# A nanobody interface with an SgcJ/EcaC family oxidoreductase

The target is an SgcJ/EcaC family oxidoreductase from Nonomuraea.

Target sequence: MSDKIRTENAASDHSASDHSASDHSASDHSASGQALSPGQGASPGTASANGEYAEIATLLTRLAEAWNAGDATAYAALFTEDADYITFDGRLTQGRDAIESSHRWLFDGPLKGSTMAAPADTRFKRLADGAVLVISTGGTTLNGQLRTSTVSFTAVRTPQGWRFASFQNTRVSH

Starting nanobody, numbered sequentially along the chain: QVQLVESGGGLVQVGGSLRLSCVVSGSDSDPLKMGWYRQAPGKRREMVADIFYDGDPMYAGSVKGRFTISRDNAKKTSYLQMNNVKPEDTGVYYCRLWDYNEYWGQGTQVTVSS

Structure prediction before any mutation:
Amino acid sequence: MSDKIRTENAASDHSASDHSASDHSASDHSASGQALSPGQGASPGTASANGEYAEIATLLTRLAEAWNAGDATAYAALFTEDADYITFDGRLTQGRDAIESSHRWLFDGPLKGSTMAAPADTRFKRLADGAVLVISTGGTTLNGQLRTSTVSFTAVRTPQGWRFASFQNTRVSH
Amino acid sequence: QVQLVESGGGLVQVGGSLRLSCVVSGSDSDPLKMGWYRQAPGKRREMVADIFYDGDPMYAGSVKGRFTISRDNAKKTSYLQMNNVKPEDTGVYYCRLWDYNEYWGQGTQVTVSS
Repeated sequence: MSDKIRTENAASDHSASDHSASDHSASDHSASGQALSPGQGASPGTASANGEYAEIATLLTRLAEAWNAGDATAYAALFTEDADYITFDGRLTQGRDAIESSHRWLFDGPLKGSTMAAPADTRFKRLADGAVLVISTGGTTLNGQLRTSTVSFTAVRTPQGWRFASFQNTRVSH
Repeated sequence: QVQLVESGGGLVQVGGSLRLSCVVSGSDSDPLKMGWYRQAPGKRREMVADIFYDGDPMYAGSVKGRFTISRDNAKKTSYLQMNNVKPEDTGVYYCRLWDYNEYWGQGTQVTVSS
């Protein structure tokens, strides 16, 4: 896929929403998947899964809150110390400290005043004990312009609670 | 209205140098990423280089080491320094801006002659 390396052109362009963990795409579509639909918590076997998915959903909400506050420290704190963060244009940012500093740059500059909607349309897939794949549609708005993306996270359980170990943003093409 | 004004194109000898500039006006926000693409006759438009708000650049393999992209955020300007140019660098060079929308300049011709 040579185009992704050299030309991350239109596909990567809108990653203004590439803080797009921040992209409201996560809330844009009510993709029901493993989003905490009511039916998921009905049986004993799913009660544990519903509990952990609810905790991860809270993490997504806090991500949006940190974005909307322009709070790079709070934003990065939701990630593990060694997290991998891939933006819309293919840039890889590694580590909580780097995620924090890059978001401070963005919140102080080109993304100042942007907003991220609360997550809505989230799917969960348990990969292993303590590891969950999260697929969501995100959206952010800046100066009245909406950006949408499909985003993925890997959420992991740590001694301090659930945190994101990875993030990847793919801008929704038209 | 967002406008991209390119300058610096023209004729350059093989092995020579040329500097392209692109000034962005009419934008209410800082561009996240600015870049340059080129199109040779009969070929598709290809990425040459781009540069993120924090100054982090990316280059096509064919120009890495010869071309340098930079940006001046205060002036909302990107620059493409083309050194050691080759005949295959001939084409129309387009400035590109990534914001919440995609914007393109009208292009400036670069012709590399021997």

All structures and binding changes described here are predictions of a computational model, not experimental observations.

## The binder's CDR2 and CDR3 loops

Introducing E102Q into the binder's CDR3 gives looser predicted binding. The replacement exchanges a carboxylate for a neutral amide of similar size. Neither the starting design nor the variant can be placed reliably on the target, so no contact accounts for the loss. The starting design remains the parent sequence, meaning the best design so far, on which each step builds.

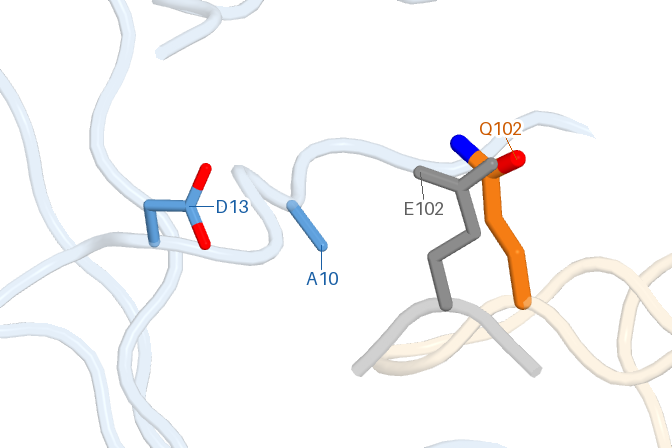
E102Q is shown with target A10 and D13, with the old side chain in gray, the new one in orange and target residues in blue, as in all the close-ups. Each close-up shows one of several predicted models, with close polar atoms joined by dashes; the discussion ignores those that don't recur across predictions.

For F52G in CDR2 together with Y100W in CDR3, the computed verdict is worse. One replacement removes an aromatic ring and the other enlarges one. The binding geometry is still uncertain, and the two effects cannot be separated. Both are dropped.

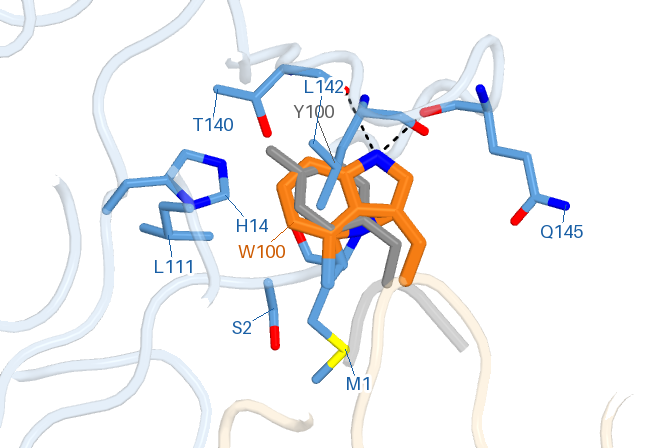
Y100W is shown with target residues including L111, T140, L142 and Q145.

The predicted effect of D99N, in CDR3, is essentially neutral. An amide takes the place of an acid with little change in shape, which suggests that this charge matters little at this stage, although neither version has a dependable pose. The parent sequence keeps D99.

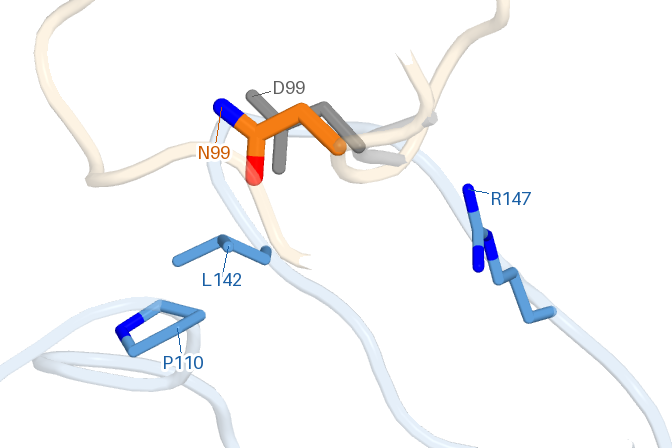
D99N is shown with target P110, L142 and R147, with the old binder laid onto the new pose.

Compared with the parent sequence, the binder carrying W98T shows a loss of predicted affinity. A small polar side chain replaces a broad indole ring in CDR3. The lost surface may matter, but without a settled pose this is conjecture. W98 stays.

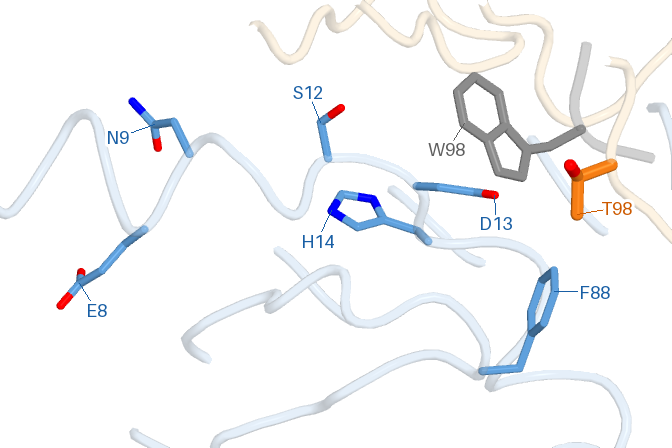
W98T is shown with target residues including D13, H14 and F88.

When D56T is introduced into CDR2, modelled binding loosens. Threonine removes a negative charge and adds a branch next to the backbone. The complex is again too uncertain to show which change is responsible, and D56 is retained.

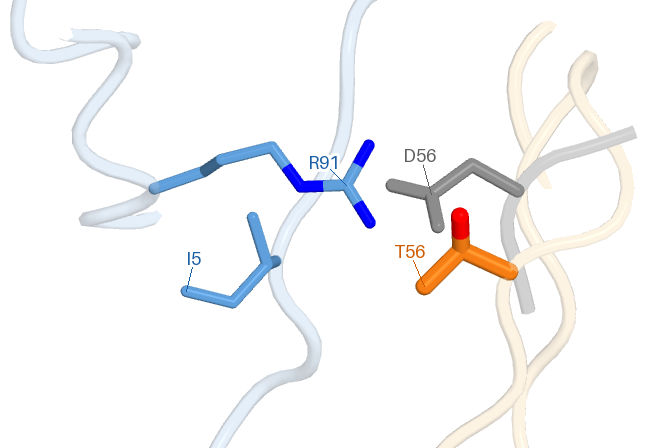
D56T is shown with target I5 and R91.

For F52Y, the prediction is better binding. The binder now takes up a well-defined position, in which Y52 hydrogen-bonds to target D89 and lies against both D89 and R91. Tyrosine keeps the ring of phenylalanine and adds a hydroxyl, a combination that plausibly suits this charged patch by offering both a flat surface and a polar partner. F52Y enters the parent sequence.

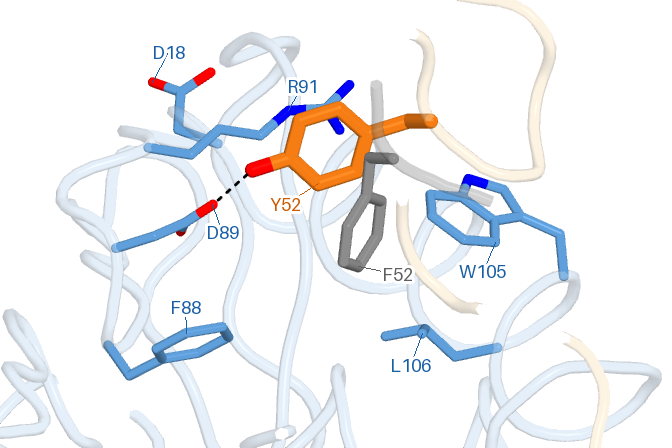
F52Y is shown with target residues including F88, D89, R91 and W105.

## CDR1 and the surface around target P110

Taken together, S29H in CDR1 and E102H in CDR3 are predicted to be unfavorable. In the parent sequence, S29 only grazes target P110, L142 and N143, and E102 has no persistent partner. With the two histidines, the defined pose is lost. A ring may be too bulky at position 29, or the acid at 102 may help indirectly, as the E102Q result would also suggest. The pair does not distinguish these possibilities, and neither replacement is kept.

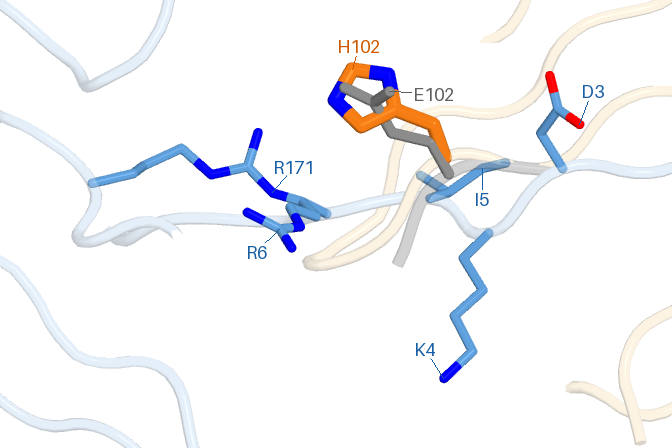
E102H is shown with target residues including K4, R6 and R171, with the variant laid onto the earlier design's pose.

Relative to the parent sequence, the binder carrying L32I in CDR1 and M58R in CDR2 gains predicted affinity. The local contacts do not explain this. L32 rests against target F88, W105 and P110, whereas I32 retains only P110. M58 has no lasting contact, and R58 brings a positive charge close to target R91, which would ordinarily be repulsive. The binder also moves on the target, so the benefit may lie in its overall placement. Both replacements are carried forward, with neither individually credited.

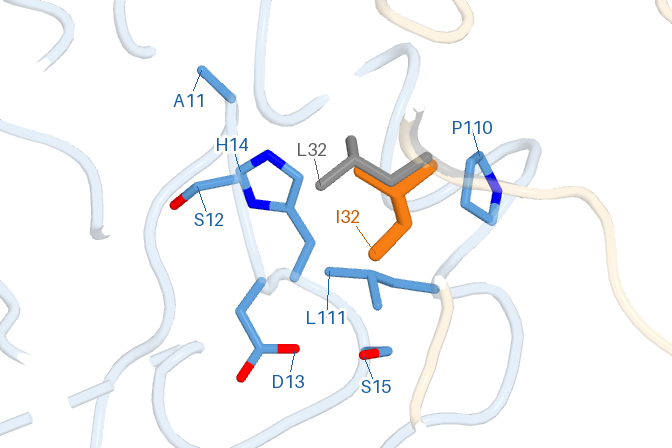
L32I is shown with target residues including D13, H14, P110 and L111.

## The strands at target T140–R147 and the helix at W105

Introducing Y100Q into CDR3 tightens predicted binding. Y100 hydrogen-bonds to target T140 and lies across T140, T141, L142, Q145 and R147. Q100 touches less of this surface, keeping L142, Q145 and R147, but it hydrogen-bonds to the backbone of both T140 and Q145, while its own backbone bonds to R147. A flexible amide can donate and accept hydrogen bonds, and probably matches these exposed strand backbones better than a large ring does.

Elsewhere, binder I32 gains contact with target L106, and binder Y52 with target D13 and H14, which may also contribute. Q100 joins the parent sequence.

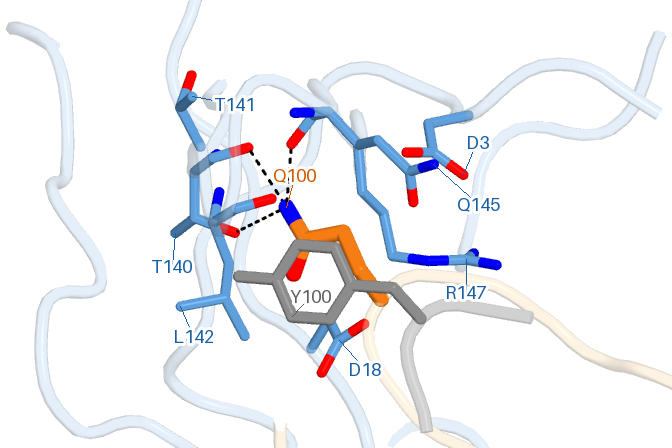
Y100Q is shown with target residues including T140, T141, L142, Q145 and R147.

For D54N, in CDR2, the computed verdict is better. D54 both touches and hydrogen-bonds to target W105, while N54 keeps the contact without the bond. The pose changes, and binder Y52 loses its contacts with target D13 and H14. These losses do not explain an improvement. One possible reason is that a neutral amide costs less to shield from water beside a tryptophan than a carboxylate does. N54 is adopted.

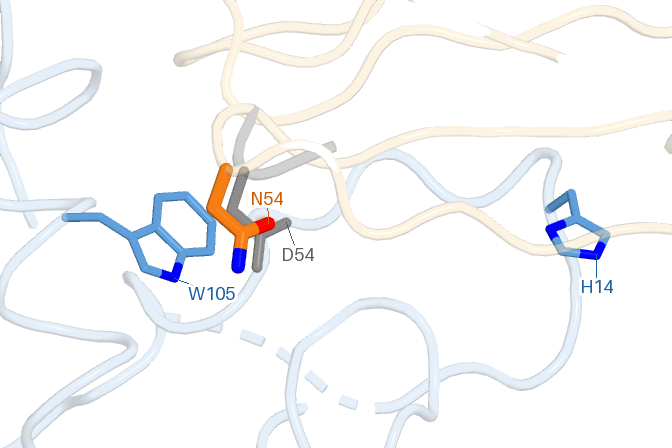
D54N is shown with target H14 and W105.

The combined effect of D99S and N101D, both in CDR3, is a predicted improvement. D99 has no consistent partner, but as the binder repositions, the backbone of S99 forms a hydrogen bond to target R171. At position 101, a hydrogen bond from asparagine to target Q145 gives way to a salt bridge from aspartate to target R147.

The net charge is unchanged, so the pair in effect moves an acid from a position without a partner to one facing an arginine. This is a reasonable explanation, although neither replacement is tested alone. Both pass into the parent sequence.

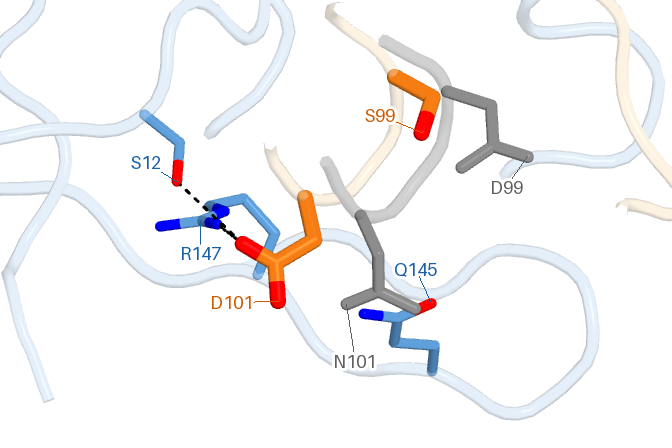
N101D and D99S are shown with target S12, Q145 and R147.

## The patch at target F88, D89 and R91

Against the parent sequence, the binder carrying D30E in CDR1 and Y52T in CDR2 shows a large loss of predicted affinity. D30 sits against target P110, which the longer E30 merely brushes. Y52 by now hydrogen-bonds to target D89 and R91 and contacts both, along with W105, whereas T52 keeps only a contact with R91. Threonine has a hydroxyl but evidently lacks the reach and surface of tyrosine.

In the altered pose, binder R58 gains a salt bridge and a hydrogen bond to the backbone of target D89, while binder D50 comes close to that same acid. The lost tyrosine interactions are a likely cause of the decline, but D30E may share in it. Both replacements are discarded.

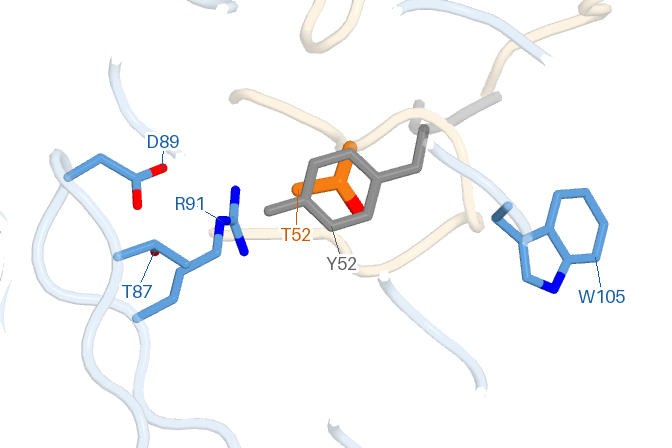
Y52T is shown with target T87, D89, R91 and W105.

With D56E introduced into CDR2, modelled binding holds about steady. D56 forms a salt bridge with target R91, whereas E56, in a shifted pose, hardly reaches that residue. This particular bridge therefore seems dispensable. Since D56T is unfavorable in the starting design, a negative charge in this region may matter more than its exact pairing. The parent sequence keeps D56.

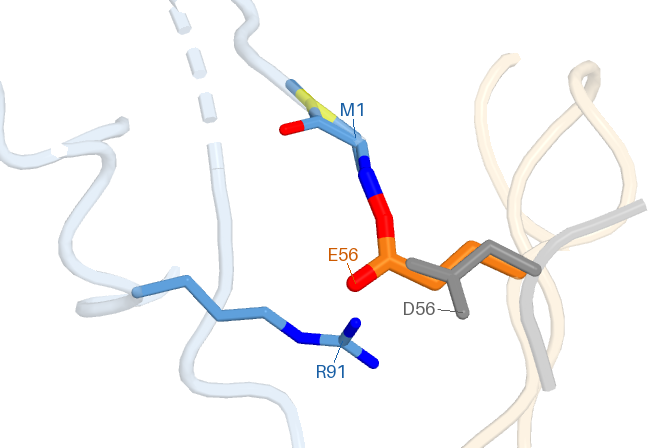
D56E is shown with target M1 and R91.

For Y52W in CDR2 together with Q100W in CDR3, the prediction is much worse binding. W52 still lies against target R91 and W105, but it loses the contact with D89 and the hydrogen bonds to D89 and R91. W100 covers more of the target than glutamine does, adding L111, T140, T141 and L142. It preserves the bonds to Q145 and R147 but gives up the one to the backbone of T140, and the binder is displaced.

The added surface apparently cannot make up for the missing hydrogen bonds. The loss cannot be divided between the two positions, and neither tryptophan is kept.

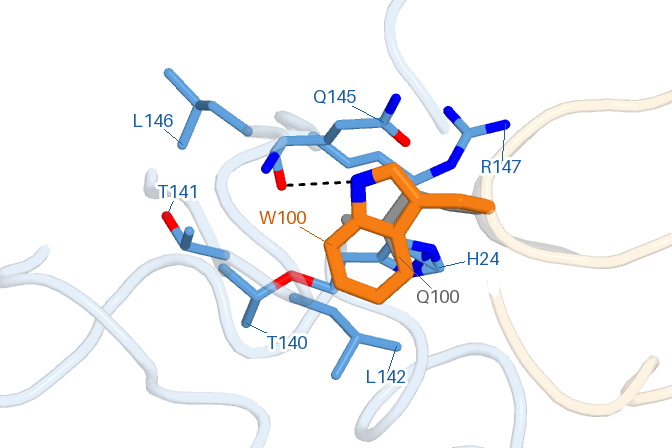
Q100W is shown with target residues including T140, L142, Q145 and R147, with the old binder laid onto the new pose.

The predicted effect of W98L, in CDR3, is unfavorable. W98 rests against target F88, and L98 touches both F88 and D89. The binder shifts, however, and although its Q100 gains a contact with target L142 and a backbone hydrogen bond to R171, CDR2 suffers. Binder D50 and D56 lose their salt bridges to target R91, and Y52 no longer lies against target D89. As both threonine and leucine fare worse here, the large ring may hold the binder in an orientation that favors the CDR2 contacts. W98 is retained.

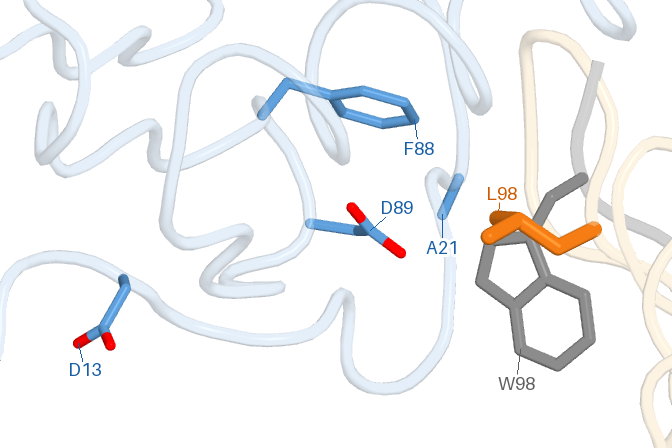
W98L is shown with target D13, A21, F88 and D89.

## The interface as a whole

The best design carries L32I, F52Y, D54N, M58R, D99S, Y100Q and N101D. It is predicted to bind far better than the starting nanobody, and its interface is modelled with confidence.

Final sequence: QVQLVESGGGLVQVGGSLRLSCVVSGSDSDPIKMGWYRQAPGKRREMVADIYYNGDPRYAGSVKGRFTISRDNAKKTSYLQMNNVKPEDTGVYYCRLWSQDEYWGQGTQVTVSS

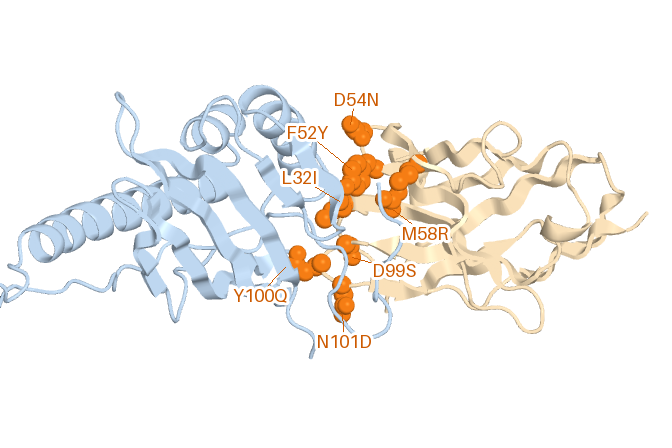
The whole final complex is shown with the target in pale blue, the binder in pale orange and the side chains that differ from the start as orange spheres.

At target D89 and R91, the predictions favor a tyrosine at binder position 52, which supplies both a ring and a hydrogen-bonding hydroxyl. Complementary charges surround it, with binder K33 pairing with D89, and binder D50 and D56 with R91. Binder R96 also pairs with target D13, although positions 33, 50 and 96 are never varied.

On the more hydrophobic surface, the predictions favor tryptophan at binder position 98 against target F88, and a neutral amide over an acid at position 54 beside target W105. Binder I32 meets target F88, L106 and P110, binder Y53 meets W105, G109 and P110, and binder D30 also rests on P110, though none of these is tested alone. Along the strands, the favored arrangement is glutamine at position 100, bonding to the backbone of target T140 and Q145. It is flanked by the jointly introduced S99, whose backbone bonds to target R171, and D101, which faces target R147.

The predictions argue against shrinking binder W98 and against exchanging the acids at positions 56 and 102 for threonine and glutamine, respectively. With less certainty, because the evidence comes from paired replacements, they also disfavor glycine, threonine or tryptophan at position 52 and tryptophan at position 100. Overall, they favor well-placed polar groups supported by a few aromatic contacts over simply covering more of the target.